# Reading side-chain swaps in a minibinder against a bacterial SRPBCC protein

The target, a bacterial SRPBCC domain-containing protein: MQELFVRADITIKAPAVKVWDALVNPAVTRQYMFGCDVVSDWKIGSPVLWKGVANGKEVTFVKGYLLKLEPEKLLQYTTIDPNSDIEDIPANYLTVTYELKSSGNQTELHVSQGDYSKVAQGQKRYEDTKNGGWDMILSKIKEIVEQN

The starting design, a helical minibinder of 94 residues: SKEIEEIIKELEKILKELKNKKDPISAEKAKKKISKIEEKLRKIYEEEKDESLRKMIKDSIDLAIFMKMFDGRLLLIHGTEYLIKLLKKLKKKL

Structure prediction before any mutation:
């Protein structure tokens, strides 16, 4: 069966510890995720939530579960929008994977999201996502991390 | 400047339609309207020469692109509100 993943990568002129901080620290995620905080205790199997504000109230916009955590190297968690019309069952969660590779004073950051071939509305969600959204997010992470 | 004010008004209308409790616009229809906003922003970006203003327009375009990834109305409400905020900040600089 063929996989269907959106992938993007970027080189950031900063050490892996700073790039990692941007992925797990809500004070940084607010800046590139348009005011949204990532919230987790970062234990395998625990929730990973993306929280923000709608109509003046705190809302969980994305939820999922932590699958893999290797500080400064690998972050993997599942995702679903609990407020969408997509059924909230394990089969419909997409997996987001961040991989960091240090090279001198630089970090290569790779992201993937999928497998869109296995989820409800997968082809539509893939088409919606493949058009540069992750490239834009990675560019904002680079800007923020390199300015600090 | 006048184009940015018109875009803000369009977004406020989309936001009202997203928030309609009785007959809310669907996520798919809202995303199509946001895509048209993105097109208008790209035209403004291509014509703008000031790098600081170009950066602010690009940030708005980037959010519009990111919103295509959203599956639900609440996330689209959040994105639309944030986009209005970005454009109002841009308008103050014009």
């Amino acid at each position: 069966m063929q996989e269907l993943f959106v992938r993007a990568d970027i080189t950031i002129k900063a050490p892996a510890v700073k790039v990692w901080d941007a992925l797990v620290n809500p004070a940084v995620t607010r800046q590139y995720m348009f005011g949204c905080d990532v919230v987790s205790d970062w234990k395998i199997g625990s929730p990973v939530l993306w929280k923000g504000v709608a109509n003046g109230k705190e809302v969980t916009f994305v939820k999922g579960y932590l699958l893999k955590l290797e500080p400064e190297k690998l972050l993997q968690y599942t995702t679903i929008d609990p407020n969408s019309d997509i059924e909230d069952i394990p089969a419909n969660y997409l997996t987001v994977t961040y991989e960091l590779k240090s090279s001198g004073n630089q970090t290569e950051l790779h992201v993937s999201q999928g497998d869109y071939s296995k989820v409800a509305q997968g082809q539509k969600r893939y088409e919606d996502t493949k058009n540069g959204g992750w490239d834009m997010i990675l560019s904002k992470i680079k800007e923020i991390v390199e300015q600090n | 400047s006048k184009e940015i004010e018109e875009i803000i008004k369009e977004l406020e209308k989309i936001l009202k339609e997203l928030k309609n409790k009785k007959d809310p616009i669907s996520a798919e229809k809202a995303k199509k309207k946001i895509s048209k906003i993105e097109e208008k922003l790209r035209k403004i970006y291509e014509e703008e020469k000031d790098e600081s203003l170009r950066k602010m327009i690009k940030d708005s375009i980037d959010l519009a692109i990111f919103m295509k990834m959203f599956d639900g109305r609440l996330l689209l409400i959040h994105g639309t509100e944030y986009l209005i905020k970005l454009l109002k900040k841009l308008k103050k600089k014009l």

The target's site includes a loop carrying M33, F34, G35 and C36, a helical stretch with M136, I137, K140 and E143, and strands bearing V53, A54, V59 and F61, with N55 in a loop between them. Target K124 and D128 add further charges. The binder faces this site mainly with helices 3 and 4.

All structures and changes in binding described here come from computer prediction, and none is a laboratory measurement. Each mutant is made from the running best and compared with it.

## 1. I65→H

Binder I65, in helix 3, only grazes target N131, G132 and G133. What happens when the more polar histidine takes its place?

The mutant ranks about the same, so the starting design remains the running best. H65 brushes only N131. Elsewhere, binder Y82 gains contact with target G35, while the salt bridges from binder E28 and K31 to target K124 and D128 disappear. Position 65 seems too lightly engaged for this swap to matter, and those bridges appear dispensable here.

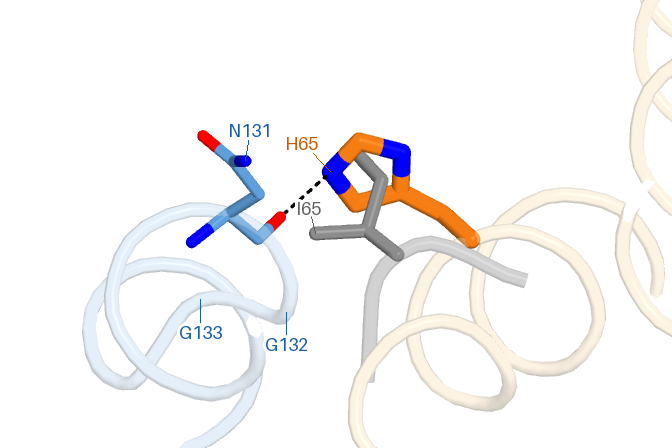
I65→H near target N131, G132 and G133, with the old side chain in gray, the new one in orange and target residues in blue. These views use one predicted model apiece and draw its polar contacts as dashes; the discussion ignores those that don't recur across predictions.

## 2. D62→A

In helix 3, binder D62 lies against target M136 and K140 and forms a salt bridge with the lysine. How does alanine fare here?

It ranks worse and is dropped. A62 still touches M136 but no longer meets K140. A methyl group cannot pair with a positive charge, so the lost salt bridge is the likely cost.

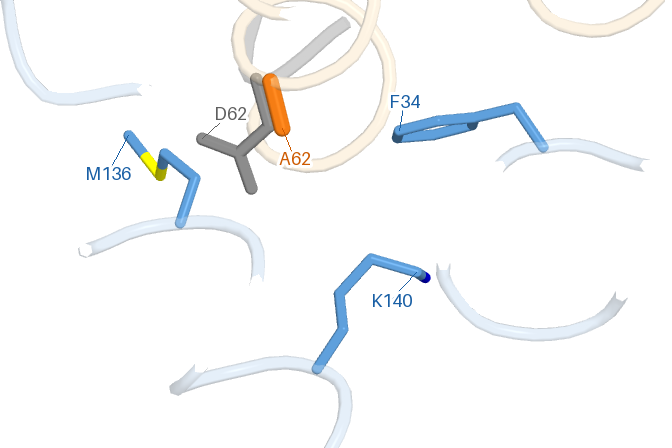
D62→A, with target F34, M136 and K140.

## 3. D62→I

The same binder aspartate, with its contact to target M136 and its bridge to K140, now becomes isoleucine. What does a larger hydrophobic side chain do?

Predicted affinity is far lower, and D62 stays. I62 rests against target F34 and M136 but, like alanine, loses K140. Both results suggest that nonpolar contact cannot substitute for the charge pair. Isoleucine's branched bulk may add a penalty, though the contacts do not explain the larger drop.

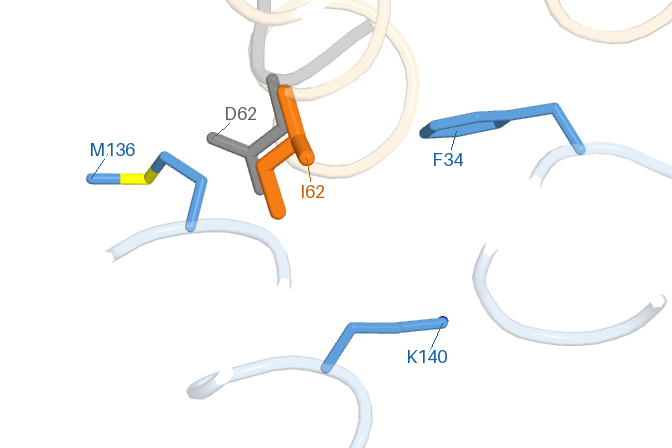
D62→I, with target F34, M136 and K140.

## 4. L94→M

L94 is the binder's C-terminal residue and has no lasting contact with the target. Does a swap to methionine change the ranking?

The mutant ranks better and becomes the running best, so M94 is carried forward. The methionine has no lasting target contact either. Elsewhere, binder H78 gains contact with target G35, and binder G72 loses a backbone hydrogen bond to target D81. Any effect is presumably indirect, and these shifts do not clearly account for it.

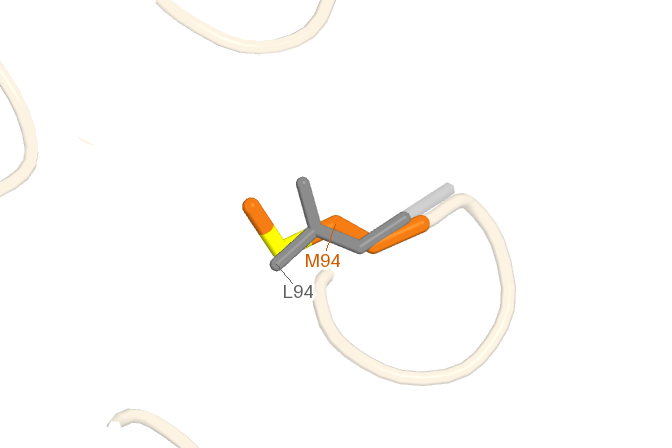
L94→M, with no target residue close enough to be drawn.

## 5. L63→Q

Binder L63, in helix 3, sits against target F34. How does glutamine, similar in size but polar, compare?

The calculation strongly disfavors it, and leucine is kept. Q63 still meets F34, but binder I77 and H78 lose their contacts with target A54 and G35, respectively. An amide is costly to take out of water unless it finds hydrogen-bond partners, which probably makes it a poor neighbor for this aromatic ring.

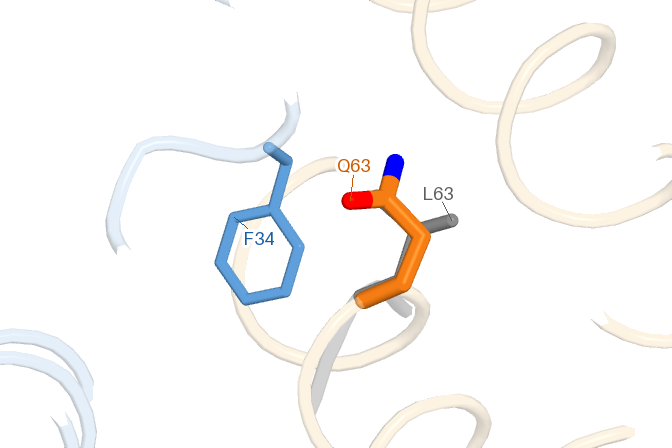
L63→Q beside target F34.

## 6. A30→F

Binder A30 lies in helix 2 and makes no consistent contact with the target. What follows from placing a bulky phenylalanine there?

Predicted affinity is higher, and F30 joins M94 in the running best. The new ring does not engage the target itself, but binder D62 now touches target F34, and binder F66 regains a contact with target M136 seen in the starting design. One possible reading is that the added bulk adjusts the binder's own packing and thereby the seating of helix 3.

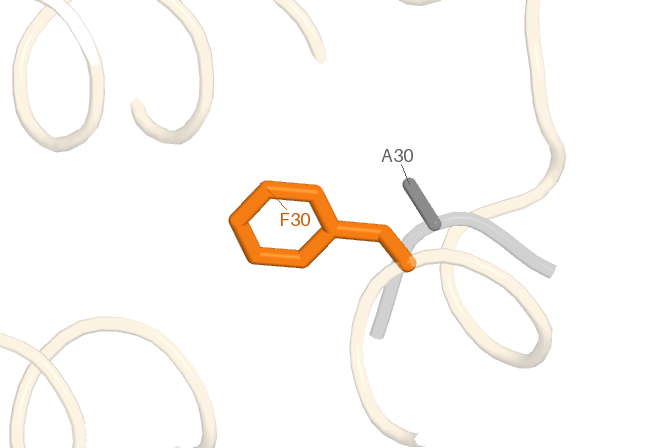
A30→F, with no target residue near enough to show.

## 7. E28→D

In the running best, binder E28 of helix 2 makes only glancing contact with target K124. What is the effect of shortening it to aspartate?

The ranking is essentially unchanged, and the swap is not carried forward. D28 forms a salt bridge with K124. Both side chains are negative, so the closer pairing may add little to an attraction already present.

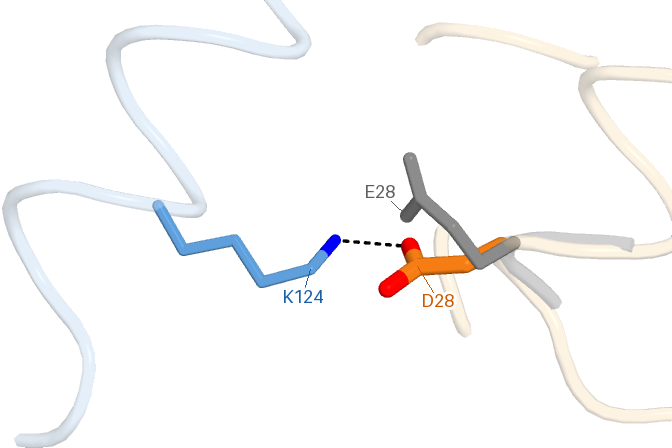
E28→D beside target K124.

## 8. D59→Q

Binder D59, in helix 3, forms a salt bridge with target K140 but also lies near the negative target E143. How does neutral glutamine rank?

It ranks far worse, so D59 remains. Q59 only skims target F34 and K140. The salt bridge from binder K55 to target E143 also goes, as does the packing of binder D62 against K140 and of binder I65 against M136. The attraction to K140 appears to outweigh any repulsion from E143, and it may help hold this stretch of helix in place.

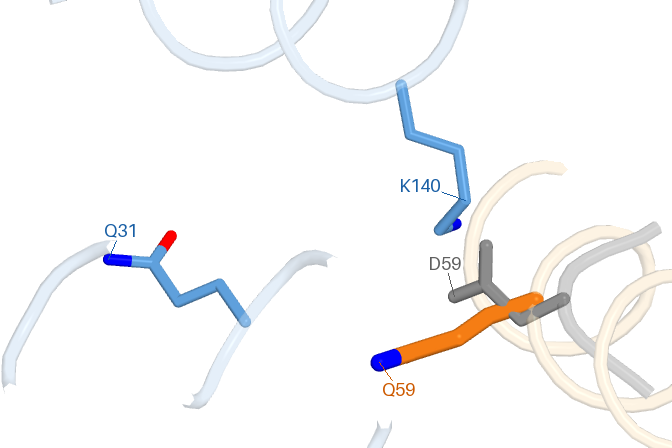
D59→Q, with target Q31 and K140.

## 9. E81→V

From helix 4, binder E81 makes a hydrogen bond to the backbone of target N55. What does valine do in this position?

This mutant is strongly disfavored by the calculation and is set aside. V81 has no persistent target contact. Binder K19 also stops lying against N55, while binder D62 and M69 lose touch with target F34 and I137, respectively. Valine's short, nonpolar side chain cannot accept a hydrogen bond and suits helices less well, and either property could contribute.

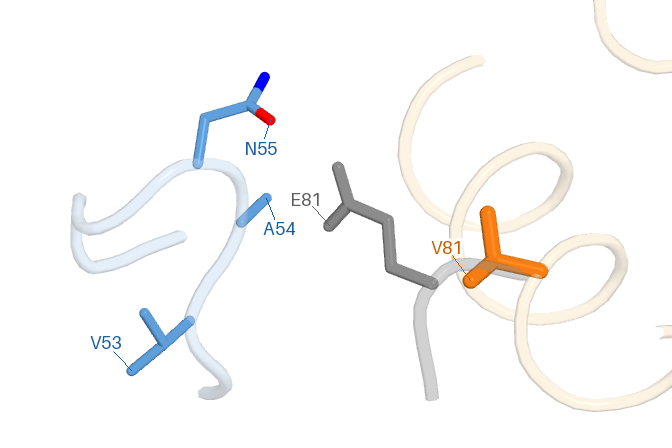
E81→V, with target V53, A54 and N55.

## 10. G79→L

Binder G79, within helix 4, has no regular partner on the target. Does giving it a leucine side chain make a difference?

Predicted affinity stays about level, and the running best keeps glycine. L79 lightly touches target F34. Binder H78 gains target V53 but loses C36, binder D62 loses F34, and binder E81 loses its hydrogen bond to N55. Gains and losses may cancel. Since that bond disappears here at no net cost, its loss may not fully explain E81→V.

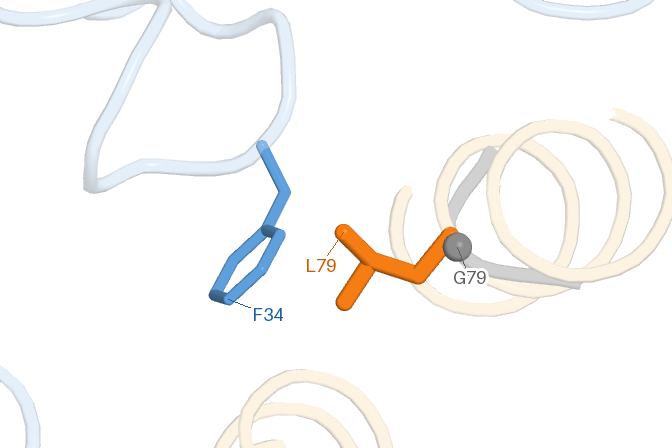
G79→L near target F34.

## 11. I77→V

Binder I77, in helix 4, rests on target A54. What comes of trimming it by one carbon to valine?

The mutant ranks worse, and isoleucine stays. V77 still reaches A54, but contacts vanish between binder K19 and target N55, binder M69 and target I137, and binder L74 and target F61. Isoleucine's extra length may help seat helix 4 against the target's strands.

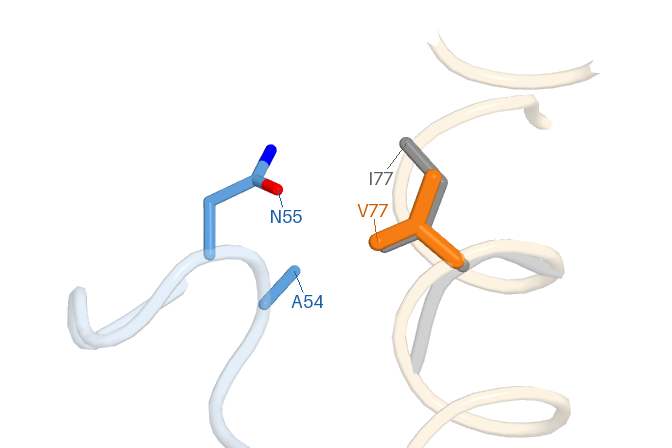
I77→V, with target A54 and N55.

## 12. L74→F

Binder L74, in helix 4, nestles among target V59, F61 and N83. How does an aromatic ring fare among these neighbors?

Predicted affinity is much lower, and the swap is discarded. F74 keeps V59 and F61, reaches target G52 and A54, and gives up N83. On helix 3, binder D62 loses its packing against target F34 and K140, and binder I65 loses M136. The larger ring probably shifts the binder, gaining local contact at the expense of the fit elsewhere.

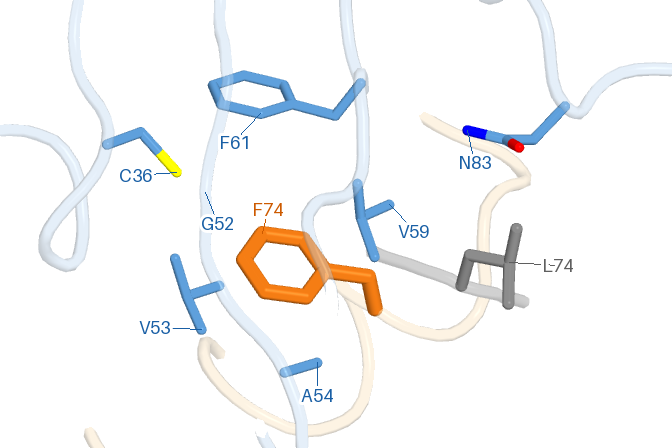
L74→F among target residues including G52, A54, V59, F61 and N83.

## 13. E81→L

Binder E81, hydrogen-bonded to the backbone of target N55, now becomes leucine, which is longer than valine and more at home in a helix. What is the result?

The mutant ranks far below the running best, which retains E81. L81 finds no stable target contact, binder K19 again loses its packing against N55, and binder L74 loses target F61. Poor helix formation cannot explain both swaps at this position. More likely, a polar or acidic side chain is needed beside the N55 loop, perhaps partly to position K19.

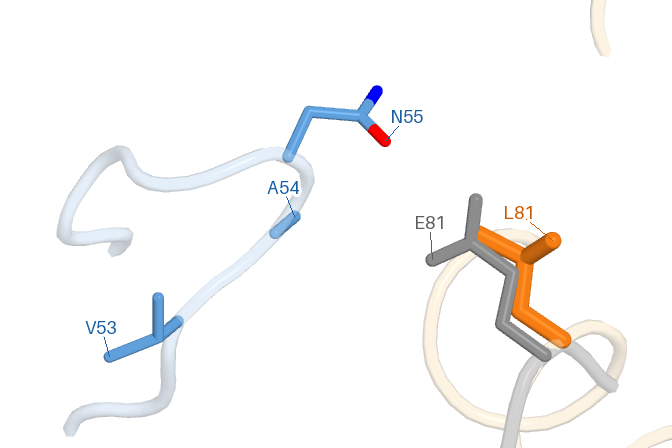
E81→L, with target V53, A54 and N55.

## 14. E28→Q

Binder E28 just brushes target K124. What happens when glutamine keeps its shape but removes its charge?

The calculation disfavors this swap, so E28 is retained. Q28 makes no sustained contact with the target. Given that aspartate is tolerated, negative charge seems to matter more than length here, possibly through an attraction to K124 that needs no close salt bridge.

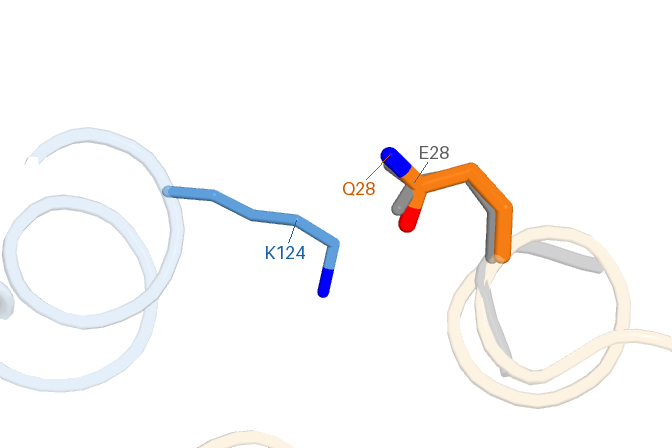
E28→Q near target K124.

## 15. L63→H

Binder L63, lying against target F34, is swapped for histidine. How does one ring do next to another?

It ranks far worse, leaving the running best unchanged. H63 still contacts F34, but binder I65, L74 and H78 lose target M136, F61 and G35, respectively. Histidine and glutamine both reach the ring and both fare badly, which suggests that the position needs leucine's nonpolar character or its shape.

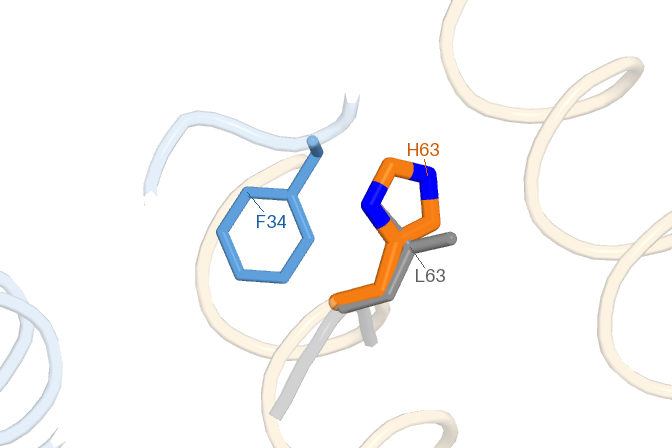
L63→H beside target F34.

## The resulting design and what the target wants

The overall best carries L94→M and A30→F: SKEIEEIIKELEKILKELKNKKDPISAEKFKKKISKIEEKLRKIYEEEKDESLRKMIKDSIDLAIFMKMFDGRLLLIHGTEYLIKLLKKLKKKM

It ranks far better than the starting design, and its interface is predicted with confidence. Neither retained swap makes lasting contact with the target, so both probably act indirectly.

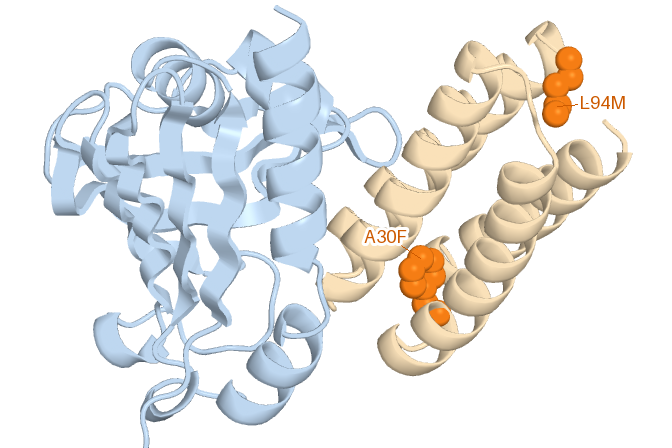
The whole final complex, with the target in pale blue, the binder in pale orange and the changed side chains, F30 and M94, as orange spheres.

On binder helix 3, the predictions favor aspartates at 59 and 62 to pair with target K140, and leucine at 63 against target F34. On helix 4, they favor leucine at 74 beside target V59 and F61, isoleucine at 77 on target A54, and glutamate at 81 by the N55 loop. At binder position 28, near target K124, either acid serves.

In the modelled complex, binder F66, M69, L75 and Y82 supply further nonpolar contact, and binder H78 hydrogen-bonds to the backbones of target F34 and V53, though no mutant tests these positions. Binder positions 65 and 79 each tolerate the one swap tried.

The predictions argue against removing the acids at 28, 59, 62 or 81, placing a polar side chain at 63, enlarging 74 to a ring, or shortening 77. They favor preserving this pattern of charge and fit, with phenylalanine at 30 and methionine at 94 outside the contact surface.